Q: The target is the eukaryotic small nuclear ribonucleoprotein G: MSKAHPPELKKFMDKKLSMKLNGGRHVQGILRGFDPFMNLVIDECVEMATSGQQNNIGMVVIRGSSIIMLEALQRV

The starting antibody Fv, numbered sequentially along each chain, is: VH: QVQLQESGPGLVKPSQTLSLTCSFSGFSISSGPYVFGWIRQPSGKGLEWLAHIDLFDDFAYNPSLKSRLTISKDTSKNQVSLKITSVTAADTAVYFCARKDLGGEERYSWGQGTLVTVSS VL: DIQMTQSTSSLSASVGDRVTITCRASQSIGDALNWYQQKPGKAVKLLIYWADTLQSGVPSRFSGSGSGTDYTLTISSLQQEDFATYFCQQEYTTSFTFGQGTKLEIK

In silico complex, binder last:
Amino acid sequence: MSKAHPPELKKFMDKKLSMKLNGGRHVQGILRGFDPFMNLVIDECVEMATSGQQNNIGMVVIRGSSIIMLEALQRV
Amino acid sequence: QVQLQESGPGLVKPSQTLSLTCSFSGFSISSGPYVFGWIRQPSGKGLEWLAHIDLFDDFAYNPSLKSRLTISKDTSKNQVSLKITSVTAADTAVYFCARKDLGGEERYSWGQGTLVTVSS
Amino acid sequence: DIQMTQSTSSLSASVGDRVTITCRASQSIGDALNWYQQKPGKAVKLLIYWADTLQSGVPSRFSGSGSGTDYTLTISSLQQEDFATYFCQQEYTTSFTFGQGTKLEIK
Repeated sequence: MSKAHPPELKKFMDKKLSMKLNGGRHVQGILRGFDPFMNLVIDECVEMATSGQQNNIGMVVIRGSSIIMLEALQRV
Repeated sequence: QVQLQESGPGLVKPSQTLSLTCSFSGFSISSGPYVFGWIRQPSGKGLEWLAHIDLFDDFAYNPSLKSRLTISKDTSKNQVSLKITSVTAADTAVYFCARKDLGGEERYSWGQGTLVTVSS
Repeated sequence: DIQMTQSTSSLSASVGDRVTITCRASQSIGDALNWYQQKPGKAVKLLIYWADTLQSGVPSRFSGSGSGTDYTLTISSLQQEDFATYFCQQEYTTSFTFGQGTKLEIK
């Protein structure tokens, strides 16, 4: 539920994650890669706007310092 | 084909700044989720990690050396550089650069290394 | 820093032998453990990552195992080209550290 260490993310590879980012942003997507800085390669990324609008972003890299919290949406 | 090539001065005098450059071919350092690192090996000894830099220019240094180290990227030259200030004979080593690819089959690629000797 | 210890600095073996090289971390590293091969005059080569995953293009006689603090690299049938120095390395933190190396010499 809280911010994980990078090696703990291995069990989430190819699983859908929900991530709370700095600035109140919320994104979901599939974990494809990560590094020790907690940078994440996220596929099929969707941003969940506060208005309820969902914005498809595609494949992105999420900066580790921007992640407040992450959570698997699928059982790991 | 991904290739990494270190270049450095060969010989540097004590108290000077050692500058190293890693040049890359087969890819652009700005085109993917890469982490670049520097590692050194004194003659007949083990490997010592020095520094990393990621795609966001976040970096980490070996704590025992961190006041002397500066890592940087130059995307226009497709290069990653390391400076080590105030060198001594203890800094004599072969210096390697390496790339970690977060999304690729070739997870790590290393250069062949370049020898730097600190001698008066 | 996480200290990585390879208790054997040098090991002699014959072609065809099964060889095991060990690596111990000063704390649990969650399988964030790489194995590298270094030969004189050659670029360092990744063999194993995540403790037990074989890097593409590495012969299947190489394998990795272990968890927590204790990890091993195994060569199931030693070949002449396997003469090299082998290093473990942790990636659990951003301050990567290496074991001091195990030199494998062919009898």

A: All structures and binding outcomes here are computed predictions, not measurements.

Q: What does heavy-chain F56E do in the first round?

A: The calculation disfavors it, so the starting design remains the reference. In CDR-H2, Phe56 rests against the target's Asn39, Val61, Ile62 and Arg63. With glutamate there, the antibody cannot be placed reliably, so its new contacts are unknown. A charged side chain is probably a poor substitute for a ring on this partly hydrophobic patch.

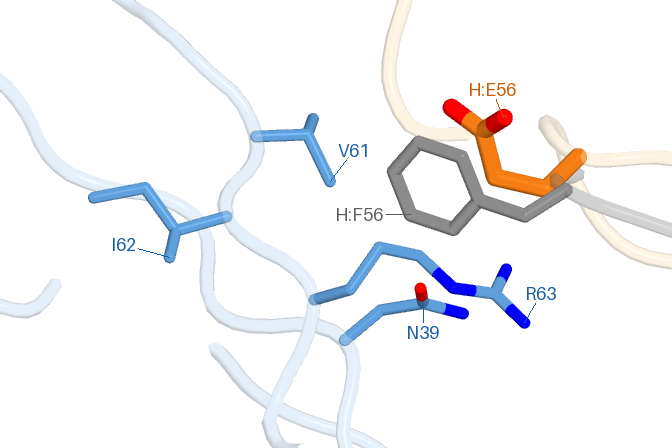
Heavy-chain F56E is shown with the old side chain in gray, the new one in orange, and target Asn39, Val61, Ile62 and Arg63 in blue. Throughout, dashed lines are the polar contacts of just the one model drawn; the discussion ignores those that don't recur across predictions.

Q: How about light-chain I29F?

A: It makes no real difference and is not kept. Ile29, in CDR-L1, only grazes target Pro7, and phenylalanine finds no consistent contact. Heavy-chain Leu102 also loses its contact with target Phe34, at no evident cost.

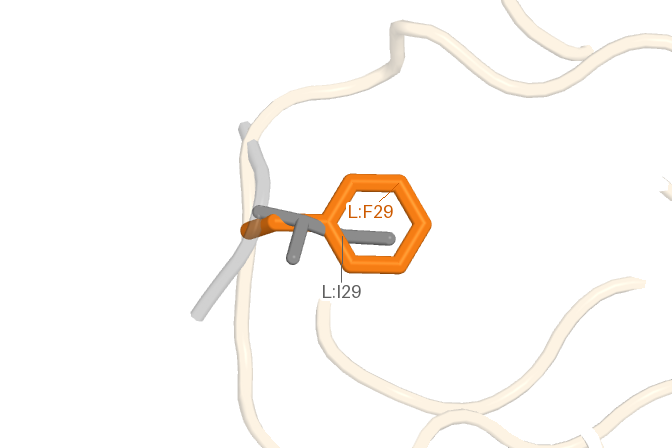
Light-chain I29F is shown with no target residue near enough to draw.

Q: What happens with heavy-chain D54I?

A: The result is level with the reference, which stays. Asp54 in CDR-H2 touches target Phe37 and hydrogen-bonds to target Asn39, but lies near another negative charge, target Asp35. Isoleucine keeps only the Phe37 contact.

Nearby, heavy-chain Leu55 gains contacts with target Asp35 and Asn39, while heavy-chain His52 and Ala60 leave Phe37 and heavy-chain Asp58 loses its salt bridge to target Arg63. These losses may cancel any relief from charge repulsion.

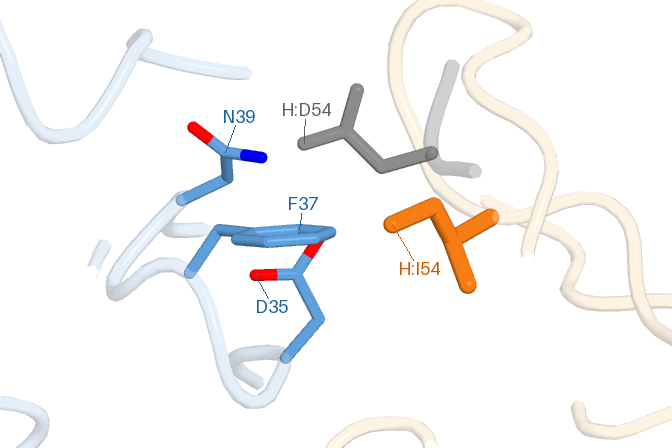
Heavy-chain D54I appears with target Asp35, Phe37 and Asn39.

Q: And heavy-chain G103Y?

A: This swap is favored by the calculation and enters the reference. Gly103 in CDR-H3 has no lasting contact with the target. Tyrosine reaches target Arg32, Val41 and Met59 and forms a hydrogen bond to target Asp43. The gain plausibly comes from covering surface that glycine, with no side chain, leaves open.

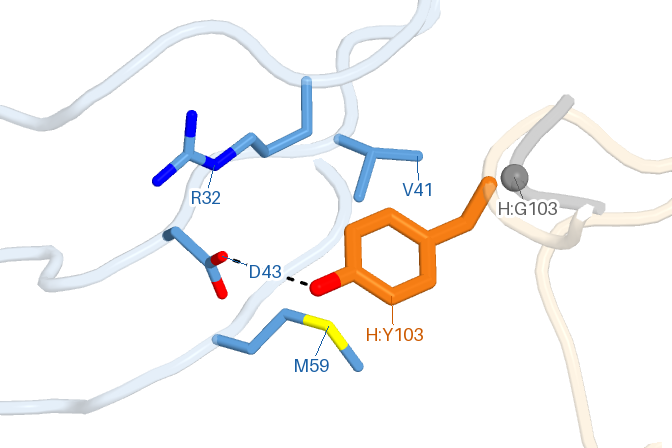
Heavy-chain G103Y is drawn with target Arg32, Val41, Asp43 and Met59.

Q: What comes of heavy-chain F59T?

A: The calculation is indifferent, and Phe59 stays. Either side chain at this CDR-H2 position merely brushes target Phe37, so the ring seems to contribute little to the interface.

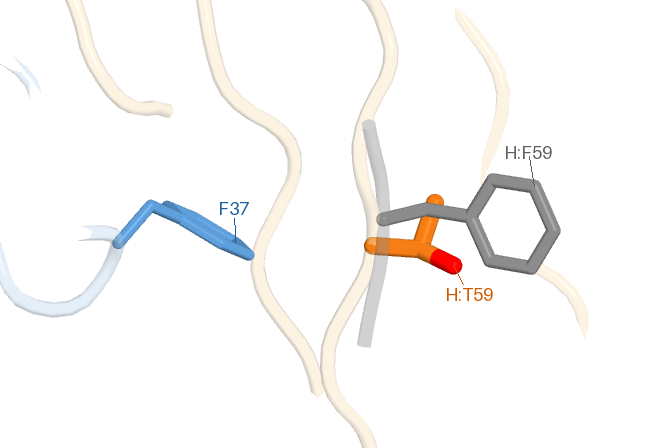
Heavy-chain F59T is shown beside target Phe37.

Q: How does heavy-chain D58W fare?

A: It is strongly disfavored and is dropped. Asp58 in CDR-H2 forms a salt bridge with target Arg63, whereas the tryptophan variant yields no trustworthy model of the complex. Tryptophan removes the charge and adds considerable bulk. Since the same bridge disappears in the heavy-chain D54I round without a net penalty, the bulk may be part of the problem.

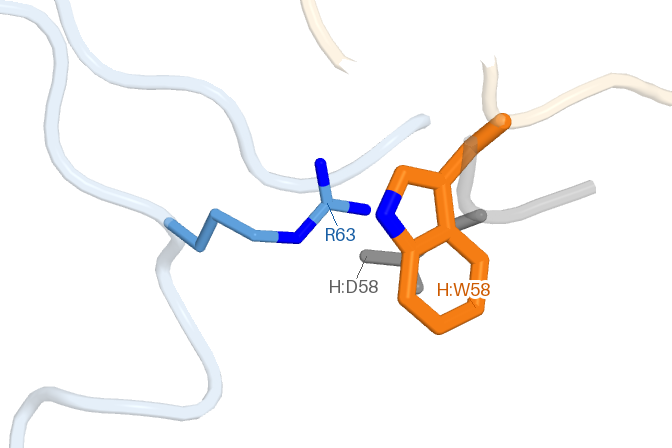
Heavy-chain D58W appears with target Arg63.

Q: What about light-chain F96Y?

A: It is neither favored nor disfavored, so the reference holds. Both rings sit against target Pro36 from CDR-L3. Aromatic faces generally pair well with proline, and the added hydroxyl finds no new partner on the target.

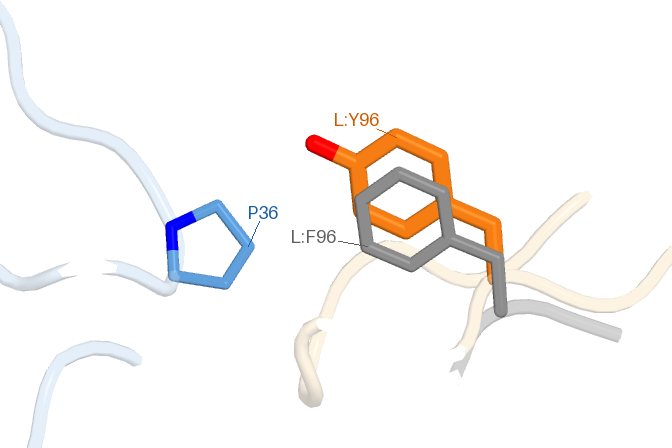
Light-chain F96Y is drawn next to target Pro36.

Q: Where does heavy-chain Y103T land?

A: About even with the reference, which keeps Tyr103. Threonine still meets target Arg32 and Val41, but gives up target Met59 and the hydrogen bond to target Asp43. This suggests that the two shared contacts, both on the target's strands, matter more than tyrosine's longer reach.

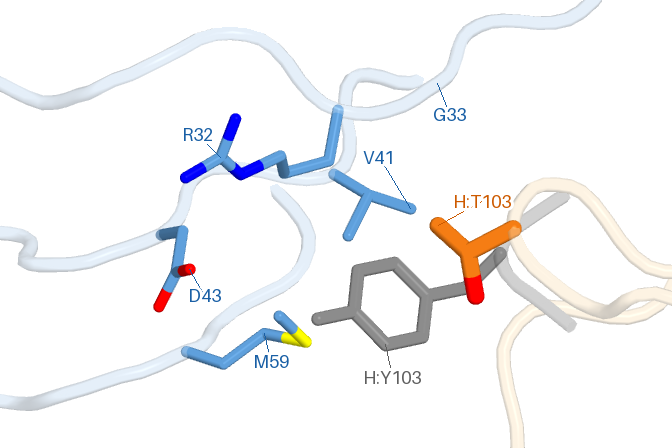
Heavy-chain Y103T is shown with target Arg32, Gly33, Val41, Asp43 and Met59.

Q: What is the result for light-chain A32G?

A: The calculation favors it, and it joins heavy-chain G103Y in the reference. Alanine and glycine at this CDR-L1 position both only skim target Pro7, so the local contacts do not explain the gain.

Elsewhere, heavy-chain Val35 picks up target Phe37 and heavy-chain Lys100 meets target Asp35 and Pro36, while light-chain Thr94 loses Phe37. Removing the methyl group may let the antibody settle a little differently.

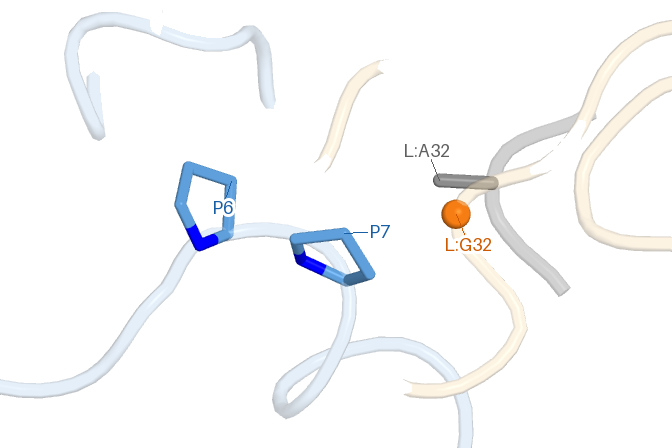
Light-chain A32G appears with target Pro6 and Pro7.

Q: How does heavy-chain F59T do on this reference?

A: Again there is no appreciable change, and the swap is left out. Contact with target Phe37 remains marginal for both phenylalanine and threonine, as befits a position at the edge of the interface.

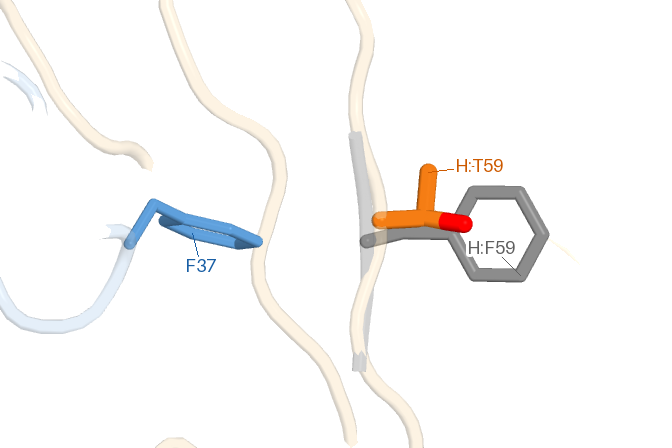
Heavy-chain F59T is drawn with target Phe37.

Q: And light-chain T53V?

A: The calculation has no preference, so Thr53 stays. This CDR-L2 residue is only just within reach of target Lys10, as is the similarly shaped valine. Trading a hydroxyl for a methyl probably matters little with so faint a contact.

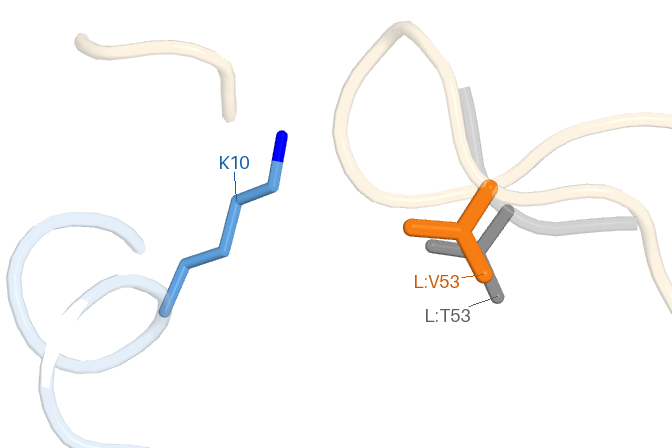
Light-chain T53V is shown near target Lys10.

Q: What does light-chain Y92W bring?

A: A tie, leaving the reference as it is. Tyr92 in CDR-L3 hydrogen-bonds to target His5 and lies against both that residue and target Pro7. Tryptophan preserves all of this and extends to Glu8 in the target's helix, but the extra reach brings no predicted gain in binding.

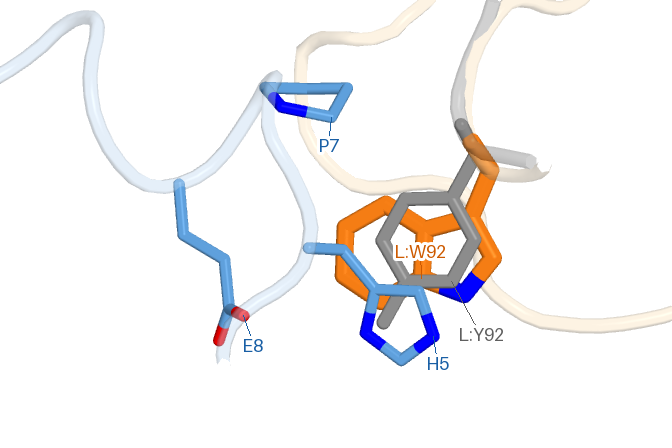
Light-chain Y92W appears with target His5, Pro7 and Glu8.

Q: How does heavy-chain V35T compare?

A: It comes out much the same and is not carried forward. Val35 in CDR-H1 contacts target Asp35 and Phe37. Threonine keeps Phe37 and hydrogen-bonds to Asp35, a bond that may only repay the cost of taking water away from the polar groups. Meanwhile, light-chain Thr94 regains contact with Phe37 and heavy-chain Asp58 loses it.

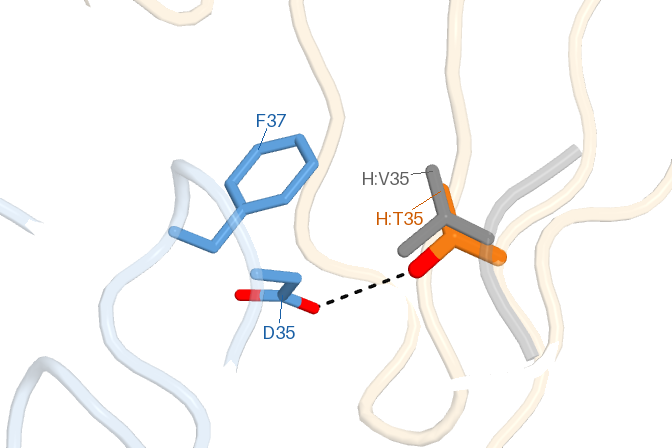
Heavy-chain V35T is drawn with target Asp35 and Phe37.

Q: What happens with heavy-chain K100L?

A: It is favored by the calculation, and this variant becomes the reference. Lys100 in CDR-H3 lies against target Asp35 and Pro36, with no salt bridge despite the nearby acid. Leucine keeps only Pro36. In addition, heavy-chain Leu55 now meets target Asn39, and heavy-chain Arg107 hydrogen-bonds to the backbone of target Phe34.

A nonpolar side chain may suit the proline better than an unpaired charge does, though the contacts gained elsewhere could also account for the result.

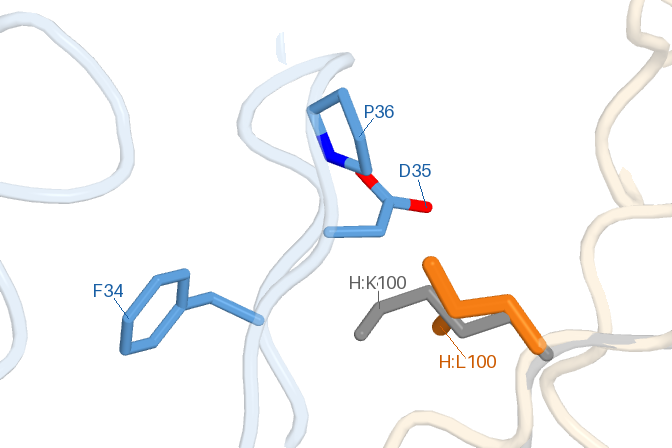
Heavy-chain K100L is shown with target Phe34, Asp35 and Pro36.

Q: What about heavy-chain F56I?

A: The calculation disfavors it heavily, and Phe56 is retained. Where phenylalanine spans target Asn39, Val61, Ile62 and Arg63, isoleucine reaches only Arg63. Heavy-chain Ala60 also parts from target Phe37, and heavy-chain Leu100 from target Pro36. Hydrophobicity alone appears insufficient here.

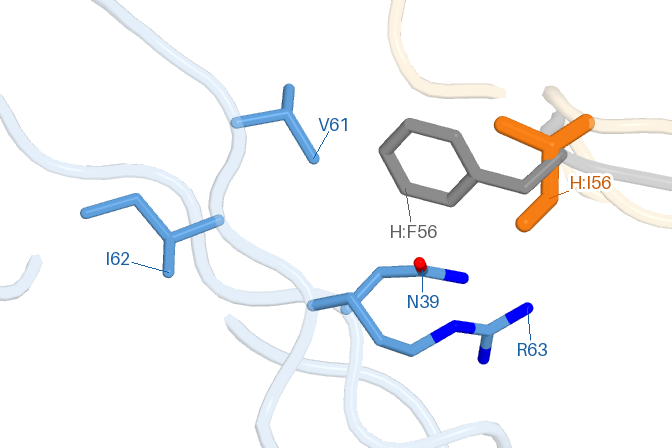
Heavy-chain F56I appears with target Asn39, Val61, Ile62 and Arg63.

Q: And heavy-chain F56L?

A: This too is disfavored by a wide margin, so the reference stands. Leucine likewise holds on to target Arg63 alone, and heavy-chain Ala60 again loses target Phe37. With glutamate and both aliphatic side chains falling short, the likely requirement is the breadth and flatness of the ring.

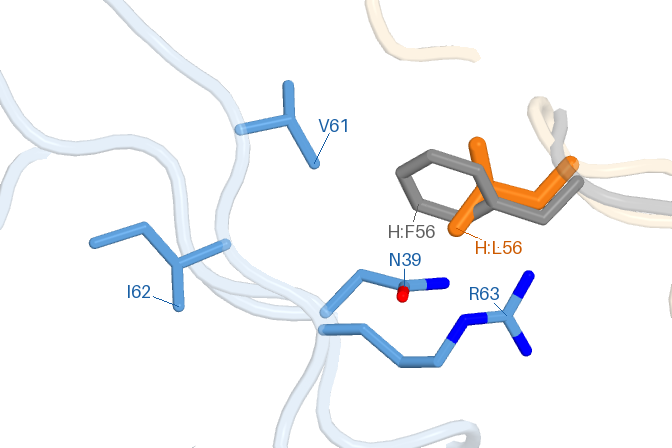
Heavy-chain F56L is drawn with target Asn39, Val61, Ile62 and Arg63.

Q: How does heavy-chain Y103L turn out?

A: It is effectively neutral, and tyrosine stays. In this reference, Tyr103 contacts target Arg32, Val41 and Met59, and leucine keeps the first two. That matches the threonine result: quite different side chains seem to serve as long as they cover Arg32 and Val41.

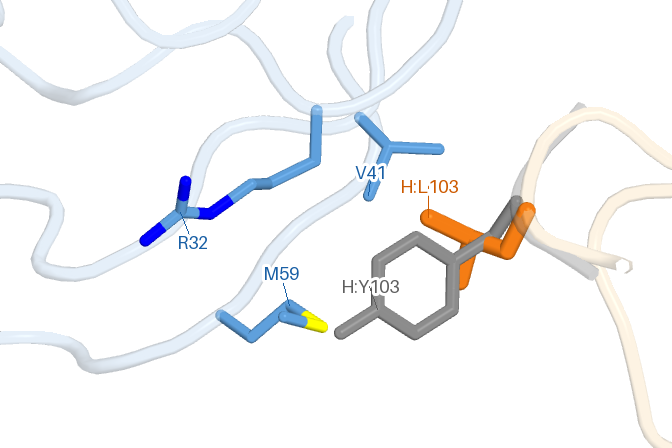
Heavy-chain Y103L is shown with target Arg32, Val41 and Met59.

Q: What does light-chain Y92V do?

A: The calculation rates it on a par with the reference, so it is not adopted. Tyr92 touches target His5 and Pro7, whereas valine keeps only Pro7, and light-chain Thr94 gains target Phe37. Taken with the tryptophan result, this suggests that the position tolerates a range of sizes.

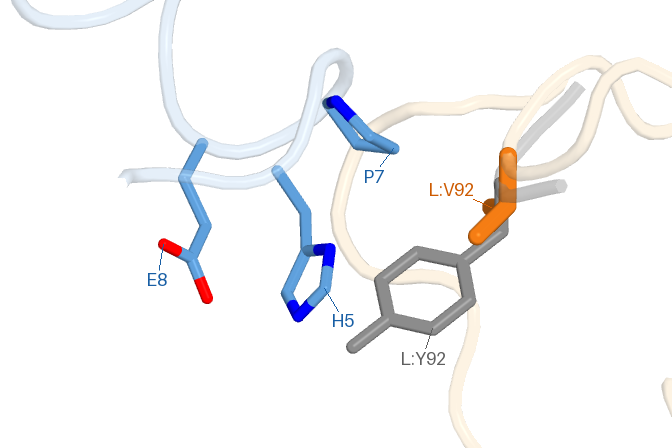
Light-chain Y92V appears with target His5, Pro7 and Glu8.

Q: Which design is best overall?

A: The one carrying heavy-chain G103Y+K100L and light-chain A32G. The calculation favors it by a large margin over the start, although confidence in its predicted interface is moderate.

Its sequence is: VH: QVQLQESGPGLVKPSQTLSLTCSFSGFSISSGPYVFGWIRQPSGKGLEWLAHIDLFDDFAYNPSLKSRLTISKDTSKNQVSLKITSVTAADTAVYFCARLDLYGEERYSWGQGTLVTVSS VL: DIQMTQSTSSLSASVGDRVTITCRASQSIGDGLNWYQQKPGKAVKLLIYWADTLQSGVPSRFSGSGSGTDYTLTISSLQQEDFATYFCQQEYTTSFTFGQGTKLEIK

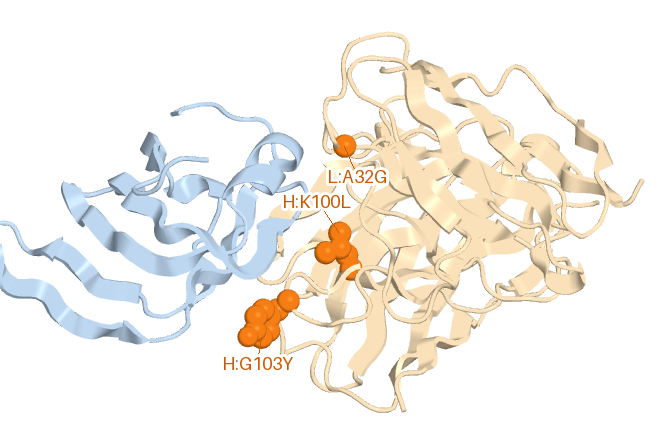
The whole final complex is shown with the target in pale blue, the binder in pale orange and the side chains that differ from the start as orange spheres.

Q: What does this target want from a binder?

A: The predictions most clearly favor keeping two CDR-H2 residues: heavy-chain Phe56, whose ring spans target Asn39, Val61, Ile62 and Arg63, and heavy-chain Asp58, a small acid paired with Arg63. In CDR-H3, they favor leucine over lysine at heavy-chain position 100, beside target Pro36. They also favor a side chain at heavy-chain position 103 that covers target Arg32 and Val41, with tyrosine, threonine and leucine doing about equally well. At light-chain position 32, glycine is preferred to alanine, perhaps indirectly.

Around these positions, heavy-chain Val35, His52, Asp54 and Ala60 gather about target Phe37. Heavy-chain Leu102 and light-chain Trp50 meet target Phe34, and light-chain Asp52 pairs with target Lys10, though no swap tests those three binder residues.

The swaps to avoid are glutamate, isoleucine or leucine for heavy-chain Phe56, and tryptophan for heavy-chain Asp58. The predictions see little to gain from resizing light-chain residue 92, adding a hydroxyl at heavy-chain position 35 or light-chain position 96, or altering the glancing contacts of heavy-chain Phe59 and light-chain Thr53.